# Designing a nanobody against a bacterial META domain-containing protein

The target is a bacterial META domain-containing protein: MKALILNFFVALLSFGLNTCTKNPAAVADKVLVDTEWNLLSFEVIGVGESDRGSDGIFLFFKKDSTFKGRSSTNSYYGIYEAGRDDSLYIDIIASTKVGVPAGSRYGEYLQALRNSSAYEIEKKKLRIIYDDRTKALNFKAE

The starting nanobody, numbered sequentially along its chain: DVQLQESGGGLVQAGGSLRLSCAASGSFLDFDMTGWWRQAPGKEREFVARILQDGDTRLADSVKGRFTISIDSAENTLALQMNRLKPEDTAVYYCFALSEKIYWGQGTQVTVSS

Predicted structure:
């Protein structure tokens, strides 16, 4: 990690048009990373949202490009890539599926993460956009 | 603690090939995911490729069809075969291994001249 840290310093000191005018997602990444995001709802954009099946699910993005999360009975983790253009890619490596109740939306939630493409953050709210920008997962920061 | 060491970087002409290797102090088959990231000067680090315990692979769109990731179980090395290299592939390439914790190598420079 020393070389990565040195590269970050060099990257921040890079001159040119892309370093002085754009924080390398530092504001968005600071709010996105190291924050416990608790799922509030599943949304169909332009139609509505529901908090059914959202209880007990959280997501945590780490600075090292990994993430972890839990439901009430299960856990999941993997890697992610968040771009300066608010793009988001989530690659779930492992997830448990123990004691999932009937009517649970945990499987749907994991698939939504796999199909995500972008995110939006406003204050303490995170919105992950998925299914070709037709749906969203809405989170609140802890 | 796991240590990772990359090798195989260097200078190559555009259109050429390089093979990167990563050695680990433990077995690569004991990690849930292993792979490669890269970082070009002045850019954010970028995902390149990963391979799972079950052999499932994923490559970034920018390298699909040109790069191949594999594990050599006999030599306990993670490899990245890079073909038809382009100047935009110039970067420091980092090996990584993920279980409950992520481990990074020190990086190896790849420079593709036009």
């Amino acid at each position: 990690m020393k070389a990565l840290i040195l590269n970050f310093f060099v990257a921040l000191l890079s001159f040119g048009l892309n370093t002085c005018t754009k924080n390398p997602a530092a504001v968005a990444d600071k709010v996105l990373v190291d924050t416990e995001w608790n799922l509030l709802s599943f949304e169909v954009i332009g139609v509505g949202e529901s908090d059914r099946g959202s209880d007990g699910i959280f997501l945590f993005f780490k600075k090292d490009s990994t993430f972890k999360g839990r439901s009430s009975t299960n856990s999941y983790y993997g890697i992610y890539e968040a771009g300066r253009d608010d793009s988001l890619y989530i690659d779930i490596i492992a997830s448990t599926k123990v004691g999932v109740p009937a009517g649970s939306r945990y499987g749907e939630y994991l698939q939504a993460l796999r199909n995500s493409s972008a995110y939006e953050i406003e204050k303490k709210k995170l919105r992950i956009i998925y299914d070709d920008r037709t749906k969203a997962l809405n989170f609140k920061a802890e | 603690d796991v240590q990772l060491q990359e090798s195989g970087g260097g200078l190559v002409q555009a259109g050429g090939s390089l093979r990167l290797s990563c050695a680990a102090s433990g077995s690569f088959l004991d990690f849930d995911m292993t792979g490669w990231w890269r970082q070009a000067p002045g850019k954010e680090r970028e995902f390149v490729a990963r391979i799972l315990q079950d052999g499932d692979t994923r490559l970034a769109d920018s390298v699909k069809g040109r790069f191949t990731i594999s594990i050599d179980s006999a030599e306990n090395t993670l490899a990245l075969q890079m073909n038809r290299l382009k100047p935009e592939d110039t970067a420091v390439y980092y090996c990584f291994a993920l279980s409950e914790k992520i481990y990074w190598g020190q990086g190896t420079q790849v420079t593709v001249s036009s």

All structures and binding outcomes here come from computer prediction, not from measurement.

## Round 1: Asp32→Trp

Asp32→Trp, in the nanobody's CDR1 loop, is expected to reduce affinity. The aspartate hydrogen-bonds to the target's Tyr77, and with a bulky indole ring in its place, no reliable binding pose emerges. The starting design remains the baseline.

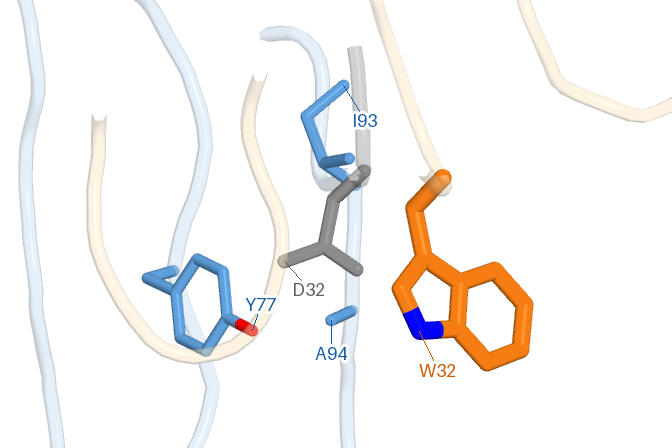
Asp32→Trp beside target Tyr77, Ile93 and Ala94, with the old side chain in gray, the new one in orange and target residues in blue. These views use one predicted model apiece and draw its polar contacts as dashes; a bond that most other predictions lack is treated as absent in the text.

## Round 2: Asp32→Trp and Ile102→Ser

With Asp32→Trp joined by Ile102→Ser in CDR3, predicted affinity is much higher, and the pair enters the baseline. Trp32 trades the aspartate's hydrogen bond for packing against target Tyr77 and Ala94. Where Ile102 leaned on target Asp64 and Thr66, the serine hydrogen-bonds to Asp64, a natural partner for a hydroxyl.

The nanobody also shifts. Its Trp37 reaches target Ile79, while its Phe47 packs against target Glu81 and its Arg58 forms a salt bridge to that same glutamate. Its Leu98 leaves target Tyr77. Since the tryptophan alone was unfavorable, the serine makes the difference in this background, perhaps by allowing a pose that accommodates the ring.

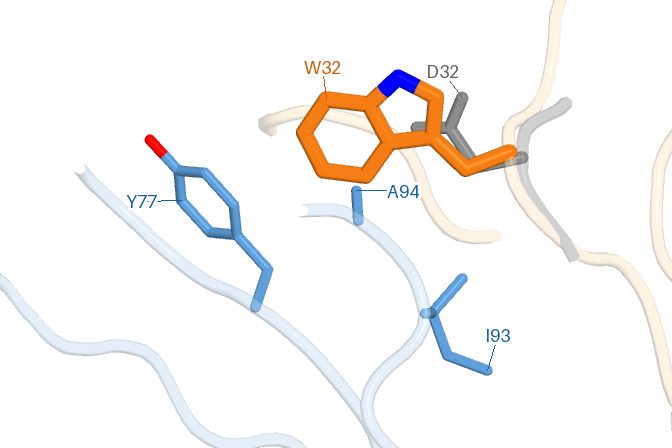
Asp32→Trp with target Tyr77, Ile93 and Ala94.

## Round 3: Arg58→Asn

The CDR2 substitution Arg58→Asn is predicted to be very damaging. In the baseline, the arginine forms salt bridges with target Glu81 and Asp91 and rests against Tyr89. Asparagine is short and neutral, so it probably cannot serve that acidic pair. The variant has no dependable pose, and the arginine stays.

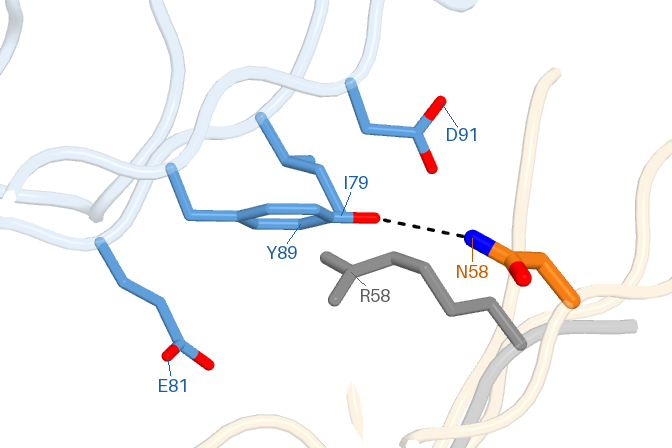
Arg58→Asn with target Ile79, Glu81, Tyr89 and Asp91.

## Round 4: Arg58→Tyr

Predicted affinity is far lower with Arg58→Tyr, and the baseline is unchanged. An aromatic ring could in principle pack against target Tyr89, but it offers no positive charge to Glu81 and Asp91. The complex cannot be modelled with confidence, suggesting that size is no substitute for charge.

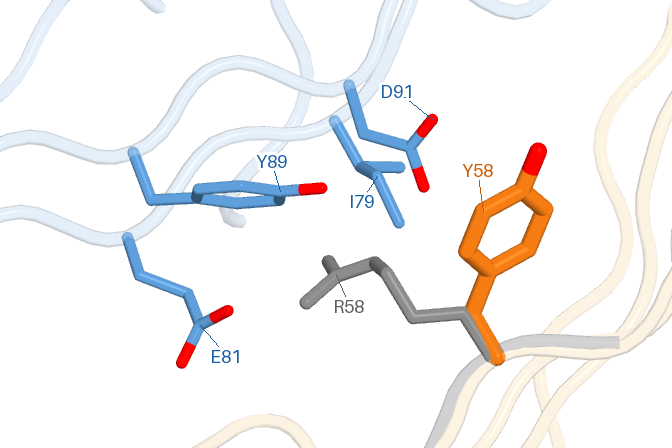
Arg58→Tyr, overlaid on the baseline pose, with target Ile79, Glu81, Tyr89 and Asp91.

## Round 5: Arg58→Asn and Glu100→Arg

Combining Arg58→Asn with Glu100→Arg is computed to be strongly unfavorable, so neither is kept. Glu100, in CDR3, has no persistent contact with the target in the baseline. An arginine there does not make up for the lost salt bridges at position 58, and the pose is as unresolved as with Asn58 alone.

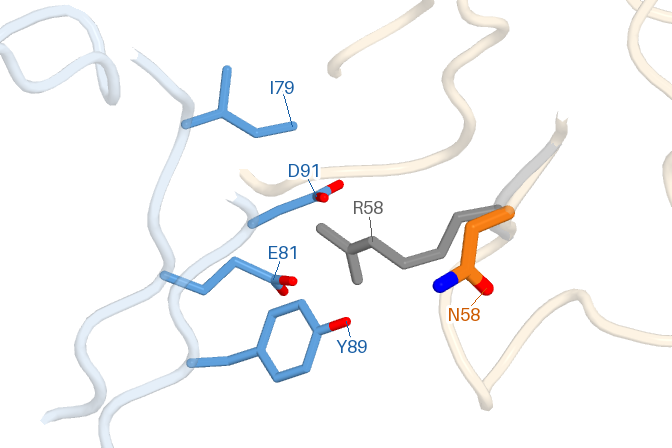
Arg58→Asn, overlaid on the baseline pose, with target Ile79, Glu81, Tyr89 and Asp91.

## Round 6: Arg50→Tyr and Arg58→Pro

Arg50→Tyr and Arg58→Pro together are expected to reduce affinity sharply, and the baseline holds. Both CDR2 arginines form salt bridges to target Asp91, so this variant strips that residue of its positive partners. Proline may also strain the backbone. No credible pose remains, and the harm cannot be divided between the substitutions.

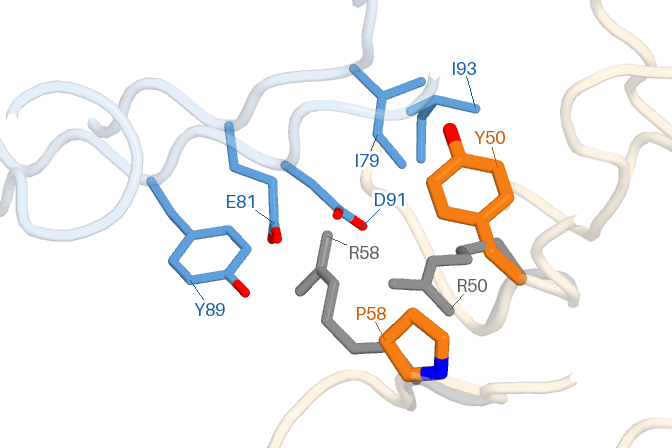
Arg50→Tyr and Arg58→Pro, overlaid on the baseline pose, with target Ile79, Glu81, Tyr89, Asp91 and Ile93.

## Round 7: Leu52→Ala and Arg58→Phe

For Leu52→Ala with Arg58→Phe, predicted affinity falls steeply, and both are dropped. Leu52, also in CDR2, packs against target Ile93, which alanine may be too short to reach. Phenylalanine again removes the charge at position 58. Either loss could explain why the variant finds no settled pose.

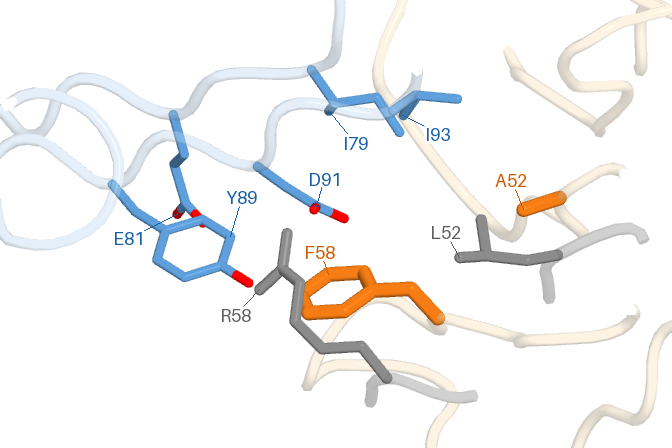
Leu52→Ala and Arg58→Phe with target Ile79, Glu81, Tyr89, Asp91 and Ile93.

## Round 8: Leu52→Met

Leu52→Met on its own is predicted to be highly damaging, so the leucine stays. Methionine is similarly hydrophobic, but longer, unbranched and more flexible. Leucine's fit against target Ile93 gives way to an uncertain pose, which hints that shape matters here as well as hydrophobicity.

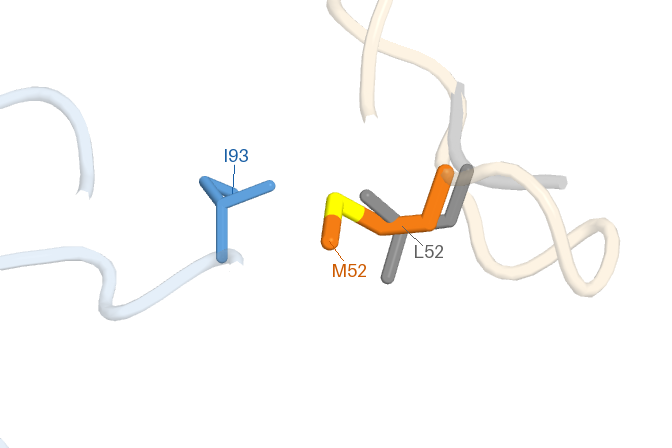
Leu52→Met, overlaid on the baseline pose, with target Ile93.

## Round 9: Trp32→Met

Trp32→Met is computed to be very unfavorable and is discarded. The tryptophan lays a broad, rigid ring against target Tyr77 and Ala94. A slender methionine probably cannot cover the same surface, and the prediction no longer places the nanobody reliably.

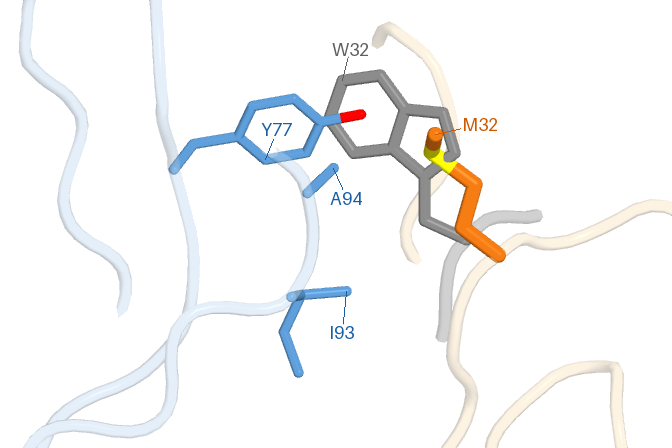
Trp32→Met with target Tyr77, Ile93 and Ala94.

## Round 10: Phe28→Ile and Leu29→Phe

Phe28→Ile and Leu29→Phe are together expected to enhance affinity, and both join the baseline. Neither CDR1 position touches the target consistently, before or after, so the contacts do not explain the gain. The pair might help organize the loop that carries the nanobody's Trp32 and Met33, but that is conjecture.

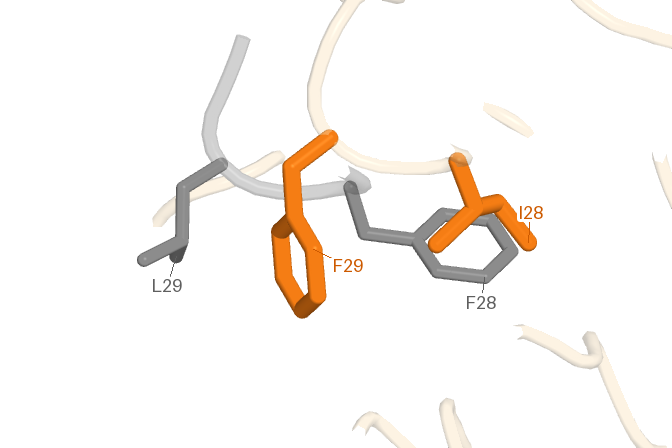
Phe28→Ile and Leu29→Phe, with no target residue near enough to be drawn.

## Round 11: Ser102→Asn

With Ser102→Asn, predicted affinity is much lower, and the serine is retained. Locally the asparagine looks attractive: it preserves the hydrogen bond to target Asp64 and adds hydrogen bonding and packing with Thr66. Elsewhere, however, the nanobody's Phe47 loses its packing on target Glu81, and its Arg58 no longer packs on Asp91. The larger side chain may nudge the whole nanobody out of its preferred position.

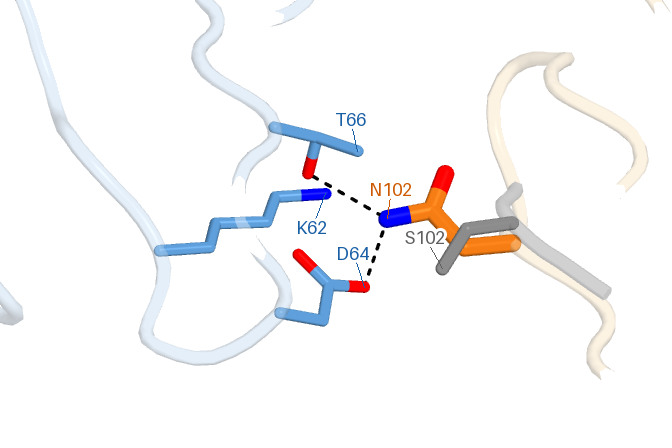
Ser102→Asn with target Lys62, Asp64 and Thr66.

## Round 12: Met33→Leu and Arg50→Gly

Met33→Leu plus Arg50→Gly is predicted to be severely damaging, leaving the baseline as it is. The nanobody's Met33 lies against target Ile79 and Ile93, where a branched leucine may fit differently. Glycine deletes the side chain that joins position 50 to target Asp91. There is no trustworthy pose, and either substitution could be responsible.

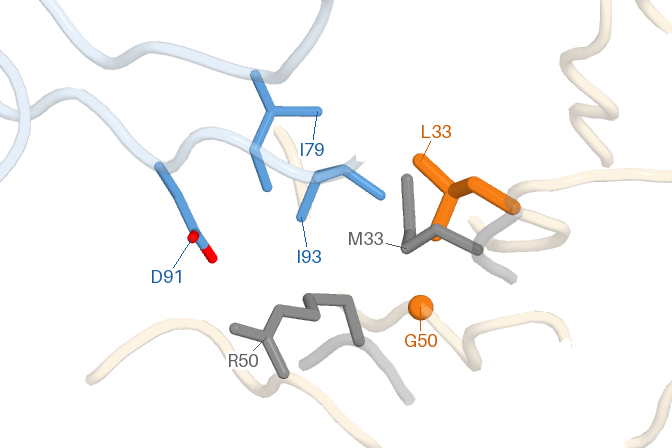
Met33→Leu and Arg50→Gly with target Ile79, Asp91 and Ile93.

## Round 13: Trp32→Asp and Ser102→Ile

Restoring the starting residues through Trp32→Asp and Ser102→Ile is expected to reduce affinity greatly, so the reversal is not adopted. Asp32 hydrogen-bonds to target Tyr77 and packs against Tyr77 and Ile93, but the Ala94 contact is gone. Ile102 rests on target Thr66 and cannot supply serine's hydrogen bond to Asp64.

The nanobody's Leu98 and the backbone of its Ser99 now engage target Tyr77, while its Arg58 and Phe96 lose their packing on target Asp91 and Thr66, respectively. Extra contact around Tyr77 apparently does not repay what the tryptophan and serine provide together.

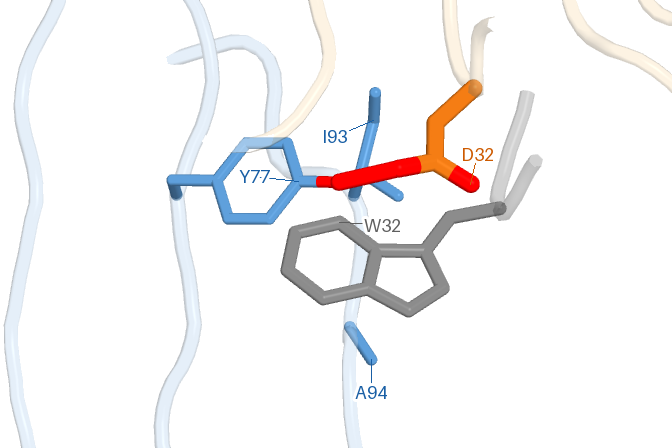
Trp32→Asp with target Tyr77, Ile93 and Ala94.

## Round 14: Leu52→Ile and Arg58→Ser

Leu52→Ile with Arg58→Ser is computed to be strongly unfavorable, and neither is carried forward. Ile52 still packs against target Ile93, but Ser58 only grazes target Tyr89 and Asp91 and forms no salt bridges. The framework's Glu44 also loses its salt bridge to target Arg84. The missing arginine is the likelier cause, given rounds 3 and 4, although the isoleucine is not tested alone.

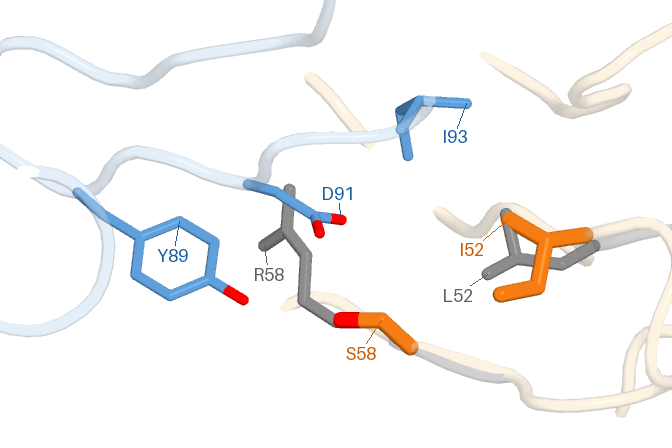
Leu52→Ile and Arg58→Ser, with the baseline nanobody overlaid on the new pose, beside target Tyr89, Asp91 and Ile93.

## Round 15: Phe96→Met

The CDR3 substitution Phe96→Met is predicted to be advantageous and becomes part of the baseline. Phenylalanine packs against target Thr66 and Ile79, whereas methionine only brushes them. Meanwhile, the nanobody's Glu100 begins to pack against target Tyr77. Replacing a rigid ring with a flexible chain may let CDR3 settle more comfortably, even though position 96 itself makes less contact.

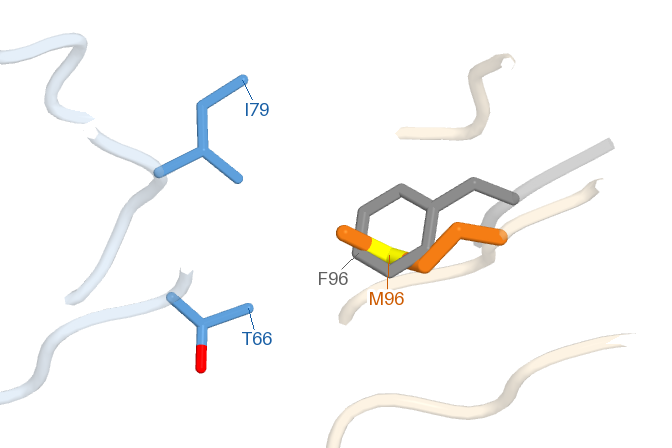
Phe96→Met with target Thr66 and Ile79.

## Round 16: Arg58→Leu and Ser102→Arg

Predicted affinity is far lower with Arg58→Leu and Ser102→Arg, and the baseline stands. Leucine cannot form the salt bridges to target Glu81 and Asp91. Arg102 could in principle pair with target Asp64, but it is much bulkier than the serine that hydrogen-bonds there. With no convincing pose, the separate effects remain unknown.

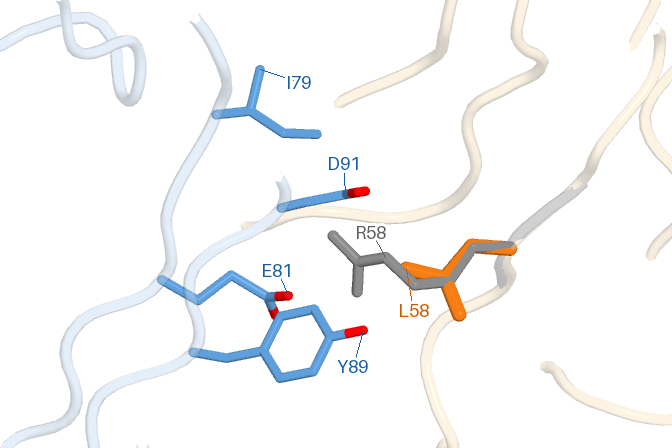
Arg58→Leu, overlaid on the baseline pose, with target Ile79, Glu81, Tyr89 and Asp91.

## The final design

The best design is the baseline from round 15, carrying Phe28→Ile, Leu29→Phe, Asp32→Trp, Phe96→Met and Ile102→Ser. Its predicted affinity is much higher than that of the starting nanobody, and its interface is modelled with confidence.

Final sequence: DVQLQESGGGLVQAGGSLRLSCAASGSIFDFWMTGWWRQAPGKEREFVARILQDGDTRLADSVKGRFTISIDSAENTLALQMNRLKPEDTAVYYCMALSEKSYWGQGTQVTVSS

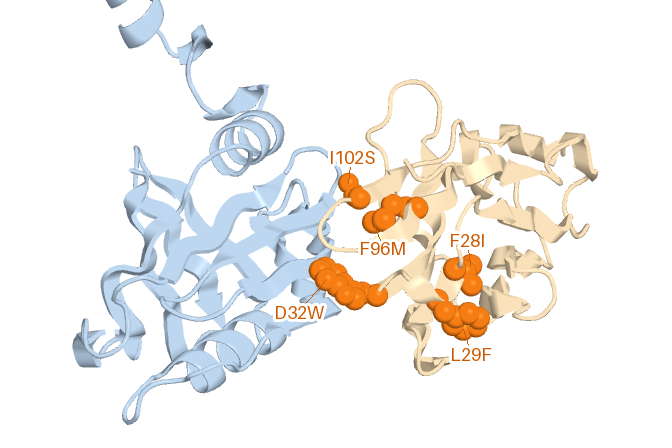
The final complex, with the target in pale blue, the nanobody in pale orange and side chains that differ from the start as orange spheres.

## What this target wants from a binder

The predictions favor long, positively charged side chains facing the target's Glu81 and Asp91. The nanobody's Arg58 bridges both and packs against target Tyr89, and every variant lacking it fares far worse. Its Arg50 also pairs with target Asp91, though it is only ever replaced alongside another residue.

On the neighboring strand surface, they favor well-fitted hydrophobic side chains. The nanobody's Met33, Trp37 and Phe47 cover target Ile79, and its Met33, Leu52 and Leu98 meet target Ile93. A broad aromatic ring at position 32 suits target Tyr77 and Ala94, provided it comes with Ser102. That small hydroxyl side chain hydrogen-bonds to target Asp64, as does the framework's Trp104. Flexible methionine is preferred to phenylalanine at position 96, and the Ile28 and Phe29 pair helps without steady contact.

The predictions argue against neutral residues at position 58, methionine at 32 or 52, and the larger side chains tried at 102. They also caution against chasing local contacts, since a side chain that touches more of the target can still cost the interface elsewhere.